Designing a minibinder against elongation factor Ts

The target, elongation factor Ts from Candidatus Carsonella (possibly a single domain of it), presents a mixed chemical problem. Its site combines strands rich in hydrophobic side chains with helices bearing several lysines, so a binder must accommodate oily surface, polar backbone and charge together. All structures and binding outcomes here are computed, and none is measured.

Target sequence: MLNIDLIIKIKKKFNFNIGECKKLLEKNYWNYEKTIMFIKNKIVKNNNLNFNFFSILTVNNKENIFVFKLLYNSIIINNSNILEDFKLKIKNINLEKLKEEILLLSLKLKEIIYLEKILIFLNKNVFFYNHKNDFFCLINYKKKNLNLCCQIIYNKINFINYKCKNSLKNQFFIQNNLLISTIFDITLINYIFLINKKNAYFYYE

Starting binder, 79 residues: GYKLLVLRVPDEDGDFDLEIIVGPEIAKKYDGPNAKEPDFEKLSKESQIAYTKSIVKGFKLLNSEKFTKLYEEKLKEVQ

Folding the sequences together gives this model.
């Protein structure tokens, strides 16, 4: 297909001027499908499109914990190993490569995948838990305690409403129904970070 | 208290399209507003330097040569 034919095809689909269509195609190496996905991704950001699904991916090394919040509309992404394979491709953190791999995955699936947030934490004196890519909780606490993260996720509604870690004192630990304050020293928690579909929460009181 | 630093990554047109949140241990010398992009011009000189250093560190952790370079130049301007 001639380059002028590609320019006309883009102009008809999105009604940009010819110079703009040419610039967009040049930026995407005259690949029509890549250019379409690039334009759609840009439109999503400017128009606040609704997404039906989300995933919170966690990648860590010795020094840092990285959290990626992705939005999309494909039930296939949500119900498959696609995101686990994607995590392997981005294991060596690089911002520009991450954005390219998201675009490539979007092209493969013919679906917009939007990267909404990246979180970076130092992997020191923290314990974190990712529940089924639906919730991420990170606690700065002197002891490793998976059960405390699970408890916070379980009681998220009550915890979120009080804006403080002290709301944990009045809750019962799901495994044995004892008060949380009798099992864990809440005063050793310096802060709690929680992220879900709609919000990110940071508690330090 | 504890501070979160928000970085915004511009796209090729200069618009911001990605929010990056850097945790307290990484941003600990920053004394500006928690979890919000600060009014940079109202910060003290010392806070401006610390904020910009935290941005550089954030992009270094993301291995972004482009934005690391950009904010290292801005750090020279602030100092």
């Amino acid at each position: 297909m001639l380059n002028i034919d590609l320019i006309i095809k883009i102009k008809k689909k999105f009604n940009f001027n010819i110079g703009e269509c040419k610039k967009l195609l040049e930026k995407n190496y005259w690949n029509y499908e890549k250019t379409i996905m690039f334009i759609k991704n840009k439109i999503v950001k400017n128009n606040n499109l609704n997404f039906n699904f989300f995933s919170i991916l966690t990648v860590n090394n010795k020094e840092n914990i990285f959290v990626f919040k992705l939005l999309y509309n494909s039930i296939i992404i949500n119900n498959s190993n696609i995101l686990e394979d994607f995590k392997l491709k981005i294991k060596n953190i690089n911002l520009e490569k991450l954005k390219e791999e998201i675009l490539l995955l979007s092209l493969k699936l013919k679906e917009i995948i939007y990267l909404e947030k990246i979180l970076i934490f130092l992997n020191k004196n923290v314990f974190f838990y990712n529940h089924k890519n639906d919730f991420f909780c990170l606690i700065n606490y002197k002891k490793k305690n998976l059960n405390l993260c699970c408890q916070i996720i379980y009681n998220k509604i009550n915890f979120i409403n009080y804006k403080c870690k002290n709301s944990l004192k009045n809750q019962f630990f799901i495994q044995n129904n004892l008060l949380i304050s009798t099992i864990f020293d809440i005063t050793l928690i310096n802060y709690i970070f929680l992220i879900n579909k709609k919000n990110a929460y940071f508690y330090y009181e | 208290g504890y501070k979160l630093l928000v970085l915004r990554v511009p796209d090729e047109d200069g618009d911001f399209d990605l929010e990056i949140i850097v945790g307290p241990e990484i941003a600990k010398k920053y004394d500006g507003p928690n979890a919000k992009e600060p009014d940079f011009e109202k910060l003290s000189k010392e806070s401006q330097i610390a904020y910009t250093k935290s941005i550089v560190k954030g992009f270094k952790l993301l291995n972004s040569e482009k934005f690391t370079k950009l904010y290292e130049e801005k750090l020279k301007e602030v100092q």

Each trial alters the reference, meaning the best design so far, which is initially the starting binder. All substitutions are in the binder.

1. Binder F59, in the second helix, rests against target L95. With F to R at position 59, would the binder hold on more firmly? No, far less firmly, the prediction says. No reliable bound arrangement emerges, probably because a charged arginine is a poor partner for leucine.

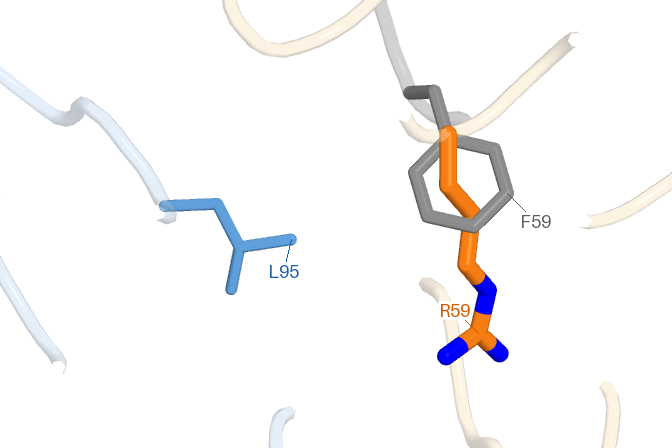
F to R at position 59 is overlaid on the reference pose near target L95, with the old side chain gray, the new one orange and the target blue. The close-ups each come from a single predicted structure, whose polar contacts are dashed; a bond that most other predictions lack is treated as absent in the text.

2. F to W at position 59 puts a larger ring where F59 meets target L95. Which binds more tightly, variant or reference? The reference is predicted to, by a wide margin. W59 still touches L95, but the binder shifts, gaining some contacts while losing those with target Y114, L115 and Y204. Together with the arginine result, this suggests that size matters here as well as hydrophobicity.

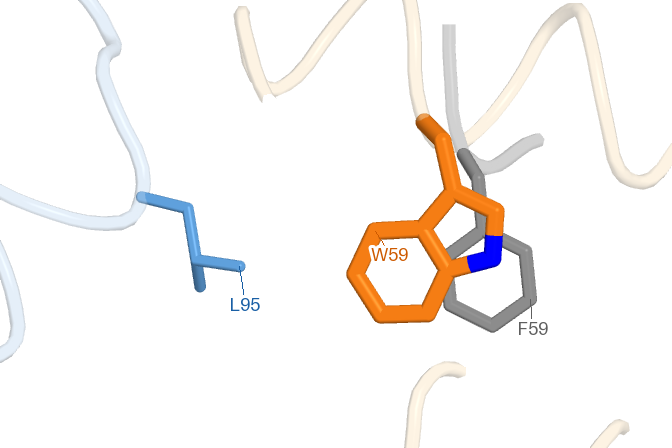
F to W at position 59 is shown with target L95.

3. Binder loop residue S64 touches target L95 and hydrogen-bonds to E96. Would S to K at position 64 improve the design? No, it is a large predicted setback, leaving no dependable pose. Lysine could in principle pair with glutamate, but its long chain may not fit where serine makes a short hydrogen bond.

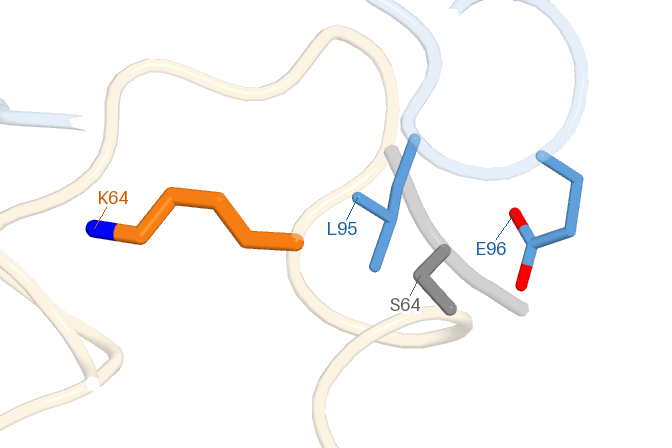
S to K at position 64 is overlaid on the reference pose beside target L95 and E96.

4. Binder L62, in the second helix, nestles among target F66, L95, I118 and I120 and forms a backbone hydrogen bond with L95. Would L to Q at position 62 make binding weaker or stronger? Much weaker, most likely. The model cannot place the binder with confidence, plausibly because a polar amide is costly to bury in this oily cluster.

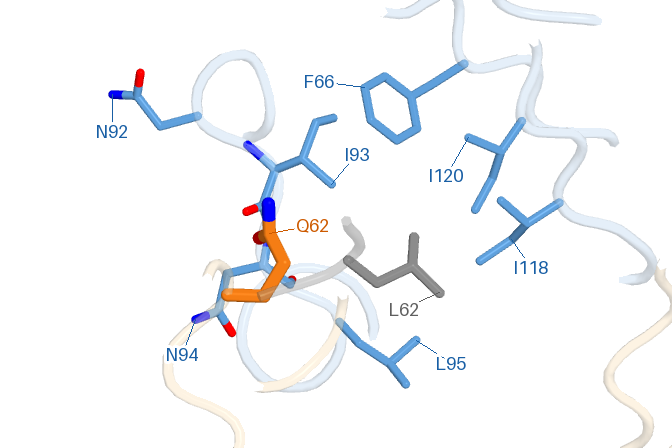
L to Q at position 62 is overlaid on the reference pose among target F66, L95, I118 and I120.

5. Binder loop residue D13 forms a salt bridge with target K42, while L62 occupies the hydrophobic cluster. How does binding respond to D to L at position 13 plus L to K at position 62? It is predicted to be severely impaired, with no convincing pose. Burying lysine is a likely cause, given the glutamine result, but the two effects cannot be separated.

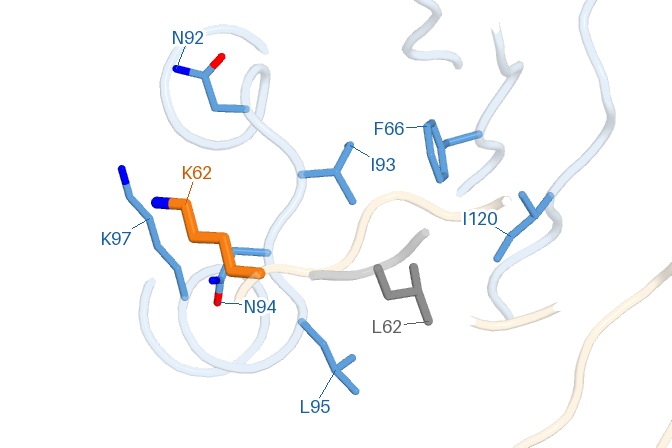
L to K at position 62 is overlaid on the reference pose near target F66, L95 and I120.

6. On the binder's second strand, L18 touches target L115, K117 and I118, and I20 touches I118 and I120. Is binding preserved, improved or reduced by L to D at position 18 with I to Y at position 20? It is greatly reduced in the prediction, and the placement becomes uncertain. Either a charge or a bulky ring could disrupt this close aliphatic packing.

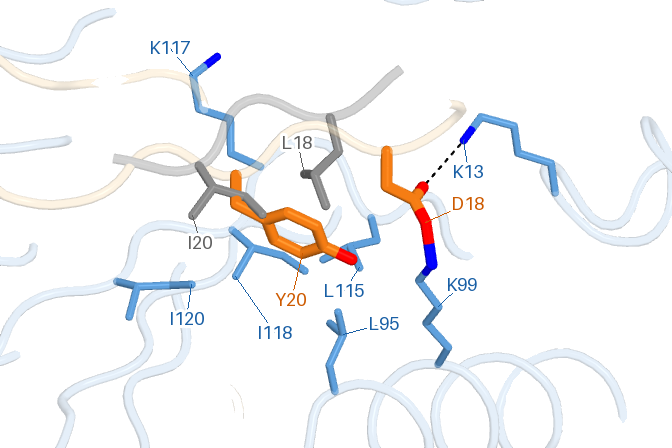
L to D at position 18 and I to Y at position 20 appear with target L115, K117, I118 and I120.

7. D to S at position 13 puts a small, neutral residue in place of the loop aspartate that pairs with target K42. Would the binder grip more firmly? Yes, far more firmly, according to the model, and this variant becomes the reference. S13 makes no lasting contact with the target, so its contacts do not explain the gain. The salt bridge appears to be dispensable.

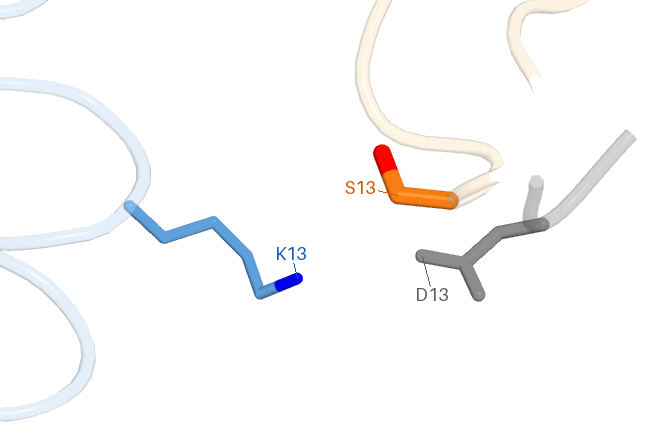
D to S at position 13 is shown near target K13, with the old binder overlaid on the new pose.

8. In the new reference, binder strand residue F16 touches target Y114, and helix residue L61 touches N64, F66 and I120. Which binds more tightly, the reference or a variant with F to L at position 16 and L to K at position 61? The reference is expected to, by far. L16 loses steady contact, whereas K61 keeps all three neighbours and adds a hydrogen bond to N64. The missing ring or the charge beside hydrophobic residues could be responsible.

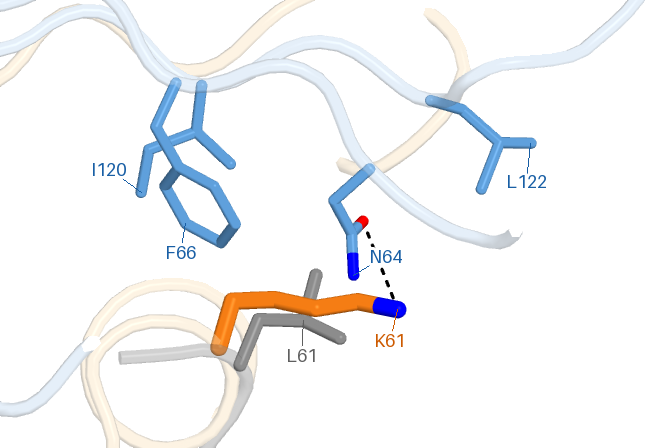
L to K at position 61 is shown with target N64, F66 and I120.

9. Binder L4, on the first strand, lies against target F121, F193 and F202, and loop residue N34 also touches F202. Would L to F at position 4 with N to L at position 34 be an improvement? No, it is a predicted setback. F4 only grazes F121 and F193, while L34 has no stable contact and binder P24 loses F202. Shape seems to count for more than hydrophobicity on this aromatic patch.

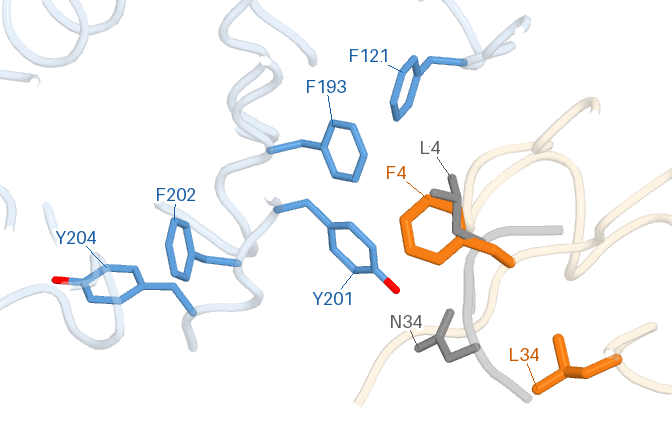
L to F at position 4 and N to L at position 34 appear with target F121, F193, F202 and Y204.

10. Binder L61 contacts target N64, F66 and I120, and binder S64 contacts target L95 and E96. Would L to R at position 61 with S to K at position 64 weaken or strengthen binding? It is expected to weaken it greatly, and no trustworthy pose is found. The lysine substitution alone did the same to the starting binder, so arginine's share is unknown.

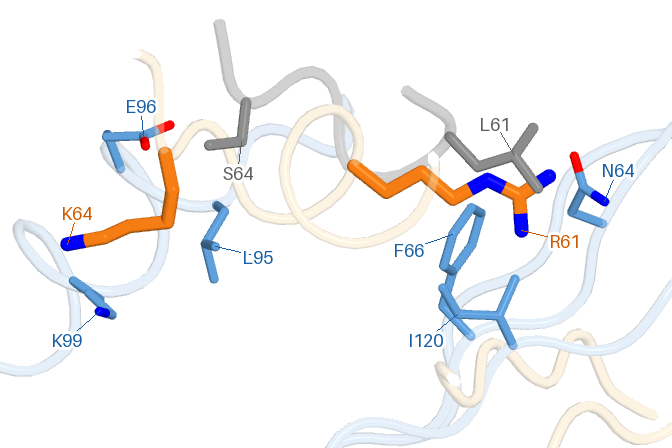
L to R at position 61 and S to K at position 64 are overlaid on the reference pose near target N64, F66, L95 and E96.

11. Binder G23, in the loop after the second strand, forms a backbone hydrogen bond with target I120. What does G to D at position 23 do to binding? It impairs it heavily in the model. The binder moves, losing that bond and backbone bonds to target Y114 and E116. This turn may need glycine's flexibility or its lack of a side chain.

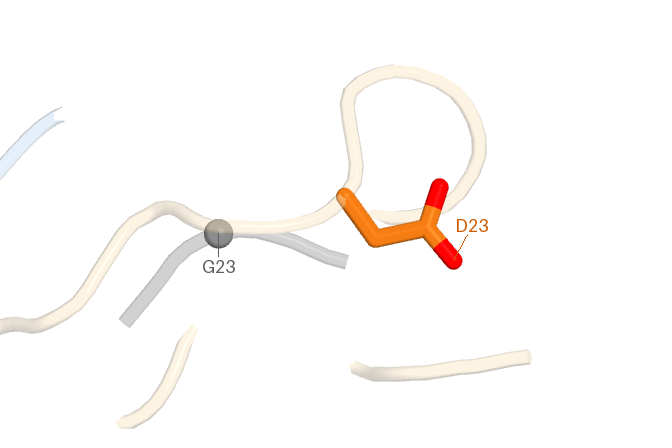
G to D at position 23 is shown with the old binder overlaid on the new pose.

12. Binder P24, in the first helix, sits against target Y191 and F202. Is binding preserved, improved or reduced by P to Y at position 24? Predicted binding is sharply reduced. Y24 finds no steady partner, and the displaced binder loses contacts with target Y114, K117 and L122. Compact, rigid proline may both fit the surface and help start the helix.

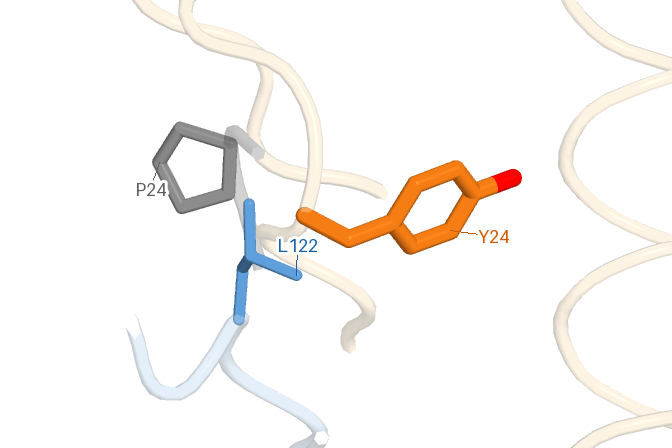
P to Y at position 24 is shown near target L122, with the old binder overlaid on the new pose.

13. Binder R8, on the first strand, has no regular target contact, while N34 touches target F202. With R to Q at position 8 and N to H at position 34, would the binder hold more firmly? No, much less firmly, by the prediction. Neither new residue engages the target. Losing the F202 contact may contribute, but hardly explains so large a drop.

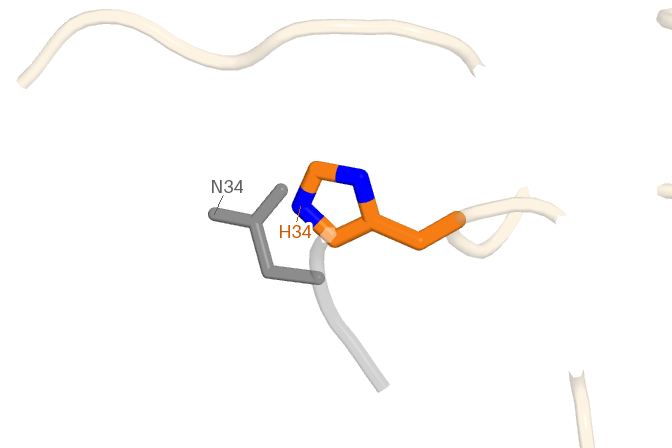
N to H at position 34 is shown with the old binder overlaid on the new pose.

14. Binder I26, in the first helix, lies against target I120, F121 and L122. Which binds more tightly, the reference or the variant with I to A at position 26? The reference leads by a large predicted margin. A26 no longer reaches the target, and the binder shifts, its Y2 leaving target N190 and Y191 for N64, F121 and L122. Isoleucine's bulk probably steadies this pose.

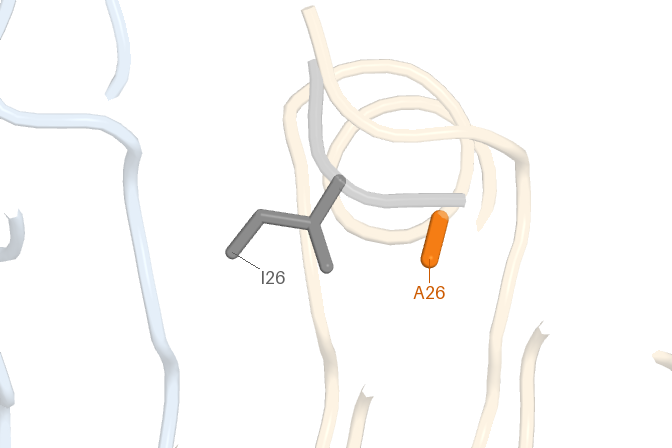
I to A at position 26 is shown with the old binder overlaid on the new pose.

15. In the same helix, binder E25 touches target L122 and Y191 and hydrogen-bonds to N140 and Y191. Would E to N at position 25 improve matters? No, the model shows a setback. N25 retains only the L122 contact, presumably because the shorter, neutral side chain cannot reach both hydrogen-bond partners.

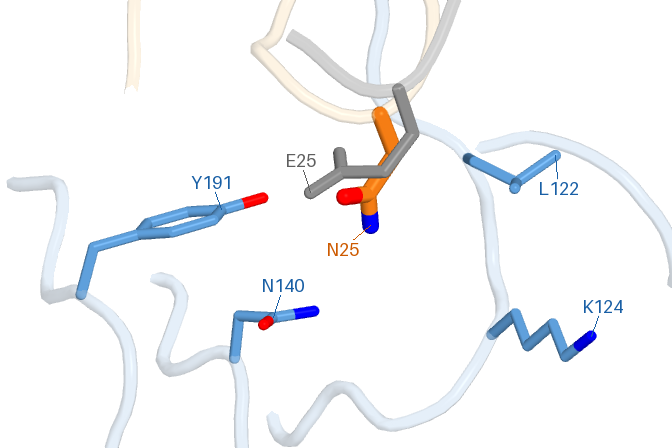
E to N at position 25 is shown with target L122, N140 and Y191.

16. Binder D17, on the second strand, hydrogen-bonds through its backbone to target Y114. Would D to N at position 17 give weaker or stronger binding? Far weaker, the prediction indicates. N17 keeps the same bond, so the contacts offer no explanation. The negative charge may be useful near the target's lysines.

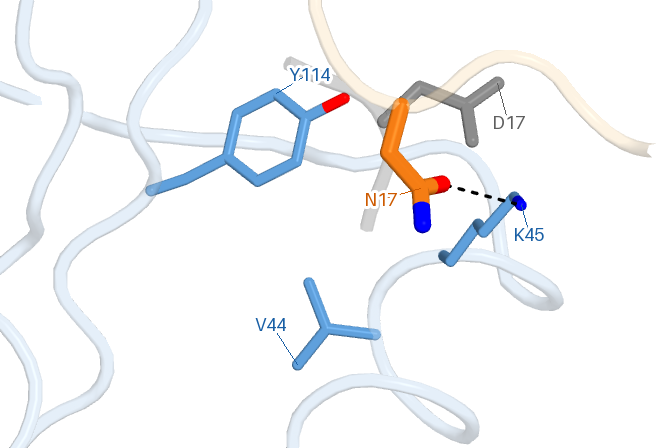
D to N at position 17 is shown with target V44, K45 and Y114.

17. Binder strand residue E19 makes backbone bonds with target E116 and I118 and a salt bridge with K117, while N34 touches F202. How does binding change with E to A at position 19 and N to V at position 34? It is predicted to improve, and this variant becomes the reference. In a shifted pose, A19 pairs with target I118 and I120 and touches L119, and V34 meets F202 and Y204. Binder D11, S13 and G14 gain bonds to target K99, though some contacts with Y114, L115 and K117 go. The strand seems to have slid to a better fit, but neither substitution can be credited alone.

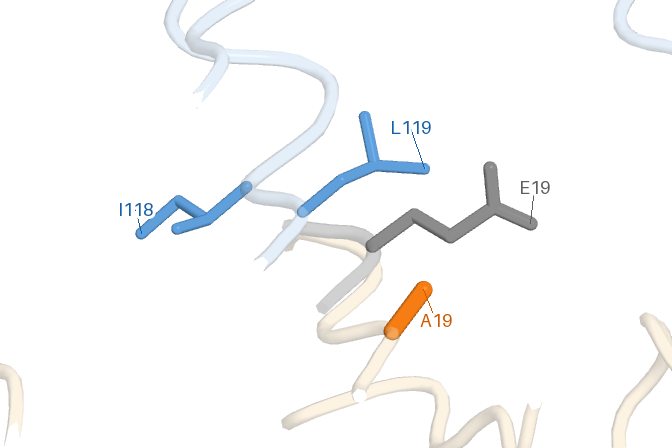
E to A at position 19 is shown with target I118 and L119, with the old binder overlaid on the new pose.

18. On the second strand, binder F16 now rests on target K99 and I118, and I20 just brushes I120. Is binding preserved, improved or reduced by F to Y at position 16 with I to G at position 20? It is greatly reduced in the model. Neither residue keeps a steady contact, and the shifted binder loses its E12 salt bridge to target K27 and the S13 and G14 bonds to K99. The added hydroxyl may fit poorly, or glycine may loosen the strand.

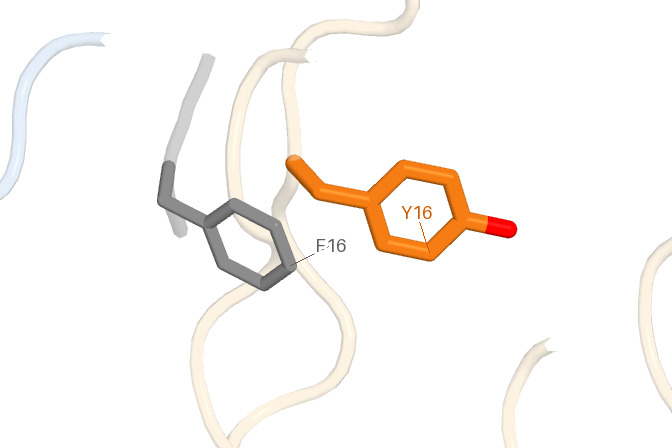
F to Y at position 16 is shown with the old binder overlaid on the new pose.

The best design comes from trial 17 and carries D to S at position 13, E to A at position 19 and N to V at position 34. It is predicted to bind far better than the starting binder, with a confidently modelled interface.

Final sequence: GYKLLVLRVPDESGDFDLAIIVGPEIAKKYDGPVAKEPDFEKLSKESQIAYTKSIVKGFKLLNSEKFTKLYEEKLKEVQ

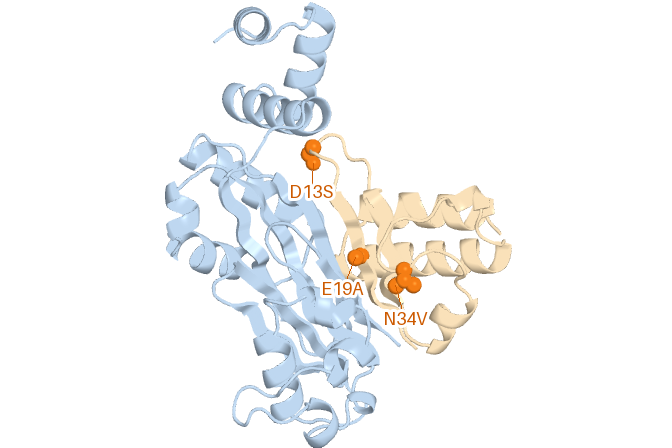
The final complex shows the target in pale blue and the binder in pale orange, with side chains that differ from the start as orange spheres.

The predictions favor a binder strand that pairs with the target's backbone from E116 to I120, using binder D17, A19 and I21, with F16 and L18 adding hydrophobic packing. Beside it, they favor leucine at binder position 62 against target F66, I118 and I120, supported by L61. Target L95 is best met by phenylalanine at position 59, with a small serine at 64 bonding to target E96. On the aromatic patch of target Y191, F193, F202 and Y204, the favored design places Y2 and the modestly sized L4, I21 and V34.

Around the target's lysines, the model favors serine over aspartate at binder position 13 and keeps acids at 11, 12, 15 and 17, which pair with target K99, K27, K45 and K117 respectively. Binder G23, P24, E25 and I26 were each preferred to the alternative tried in the earlier pose, although they make no steady contact in the final one. The predictions argue against polar or charged groups in the hydrophobic cluster, oversized rings in fitted positions and long basic side chains at binder positions 59 and 64.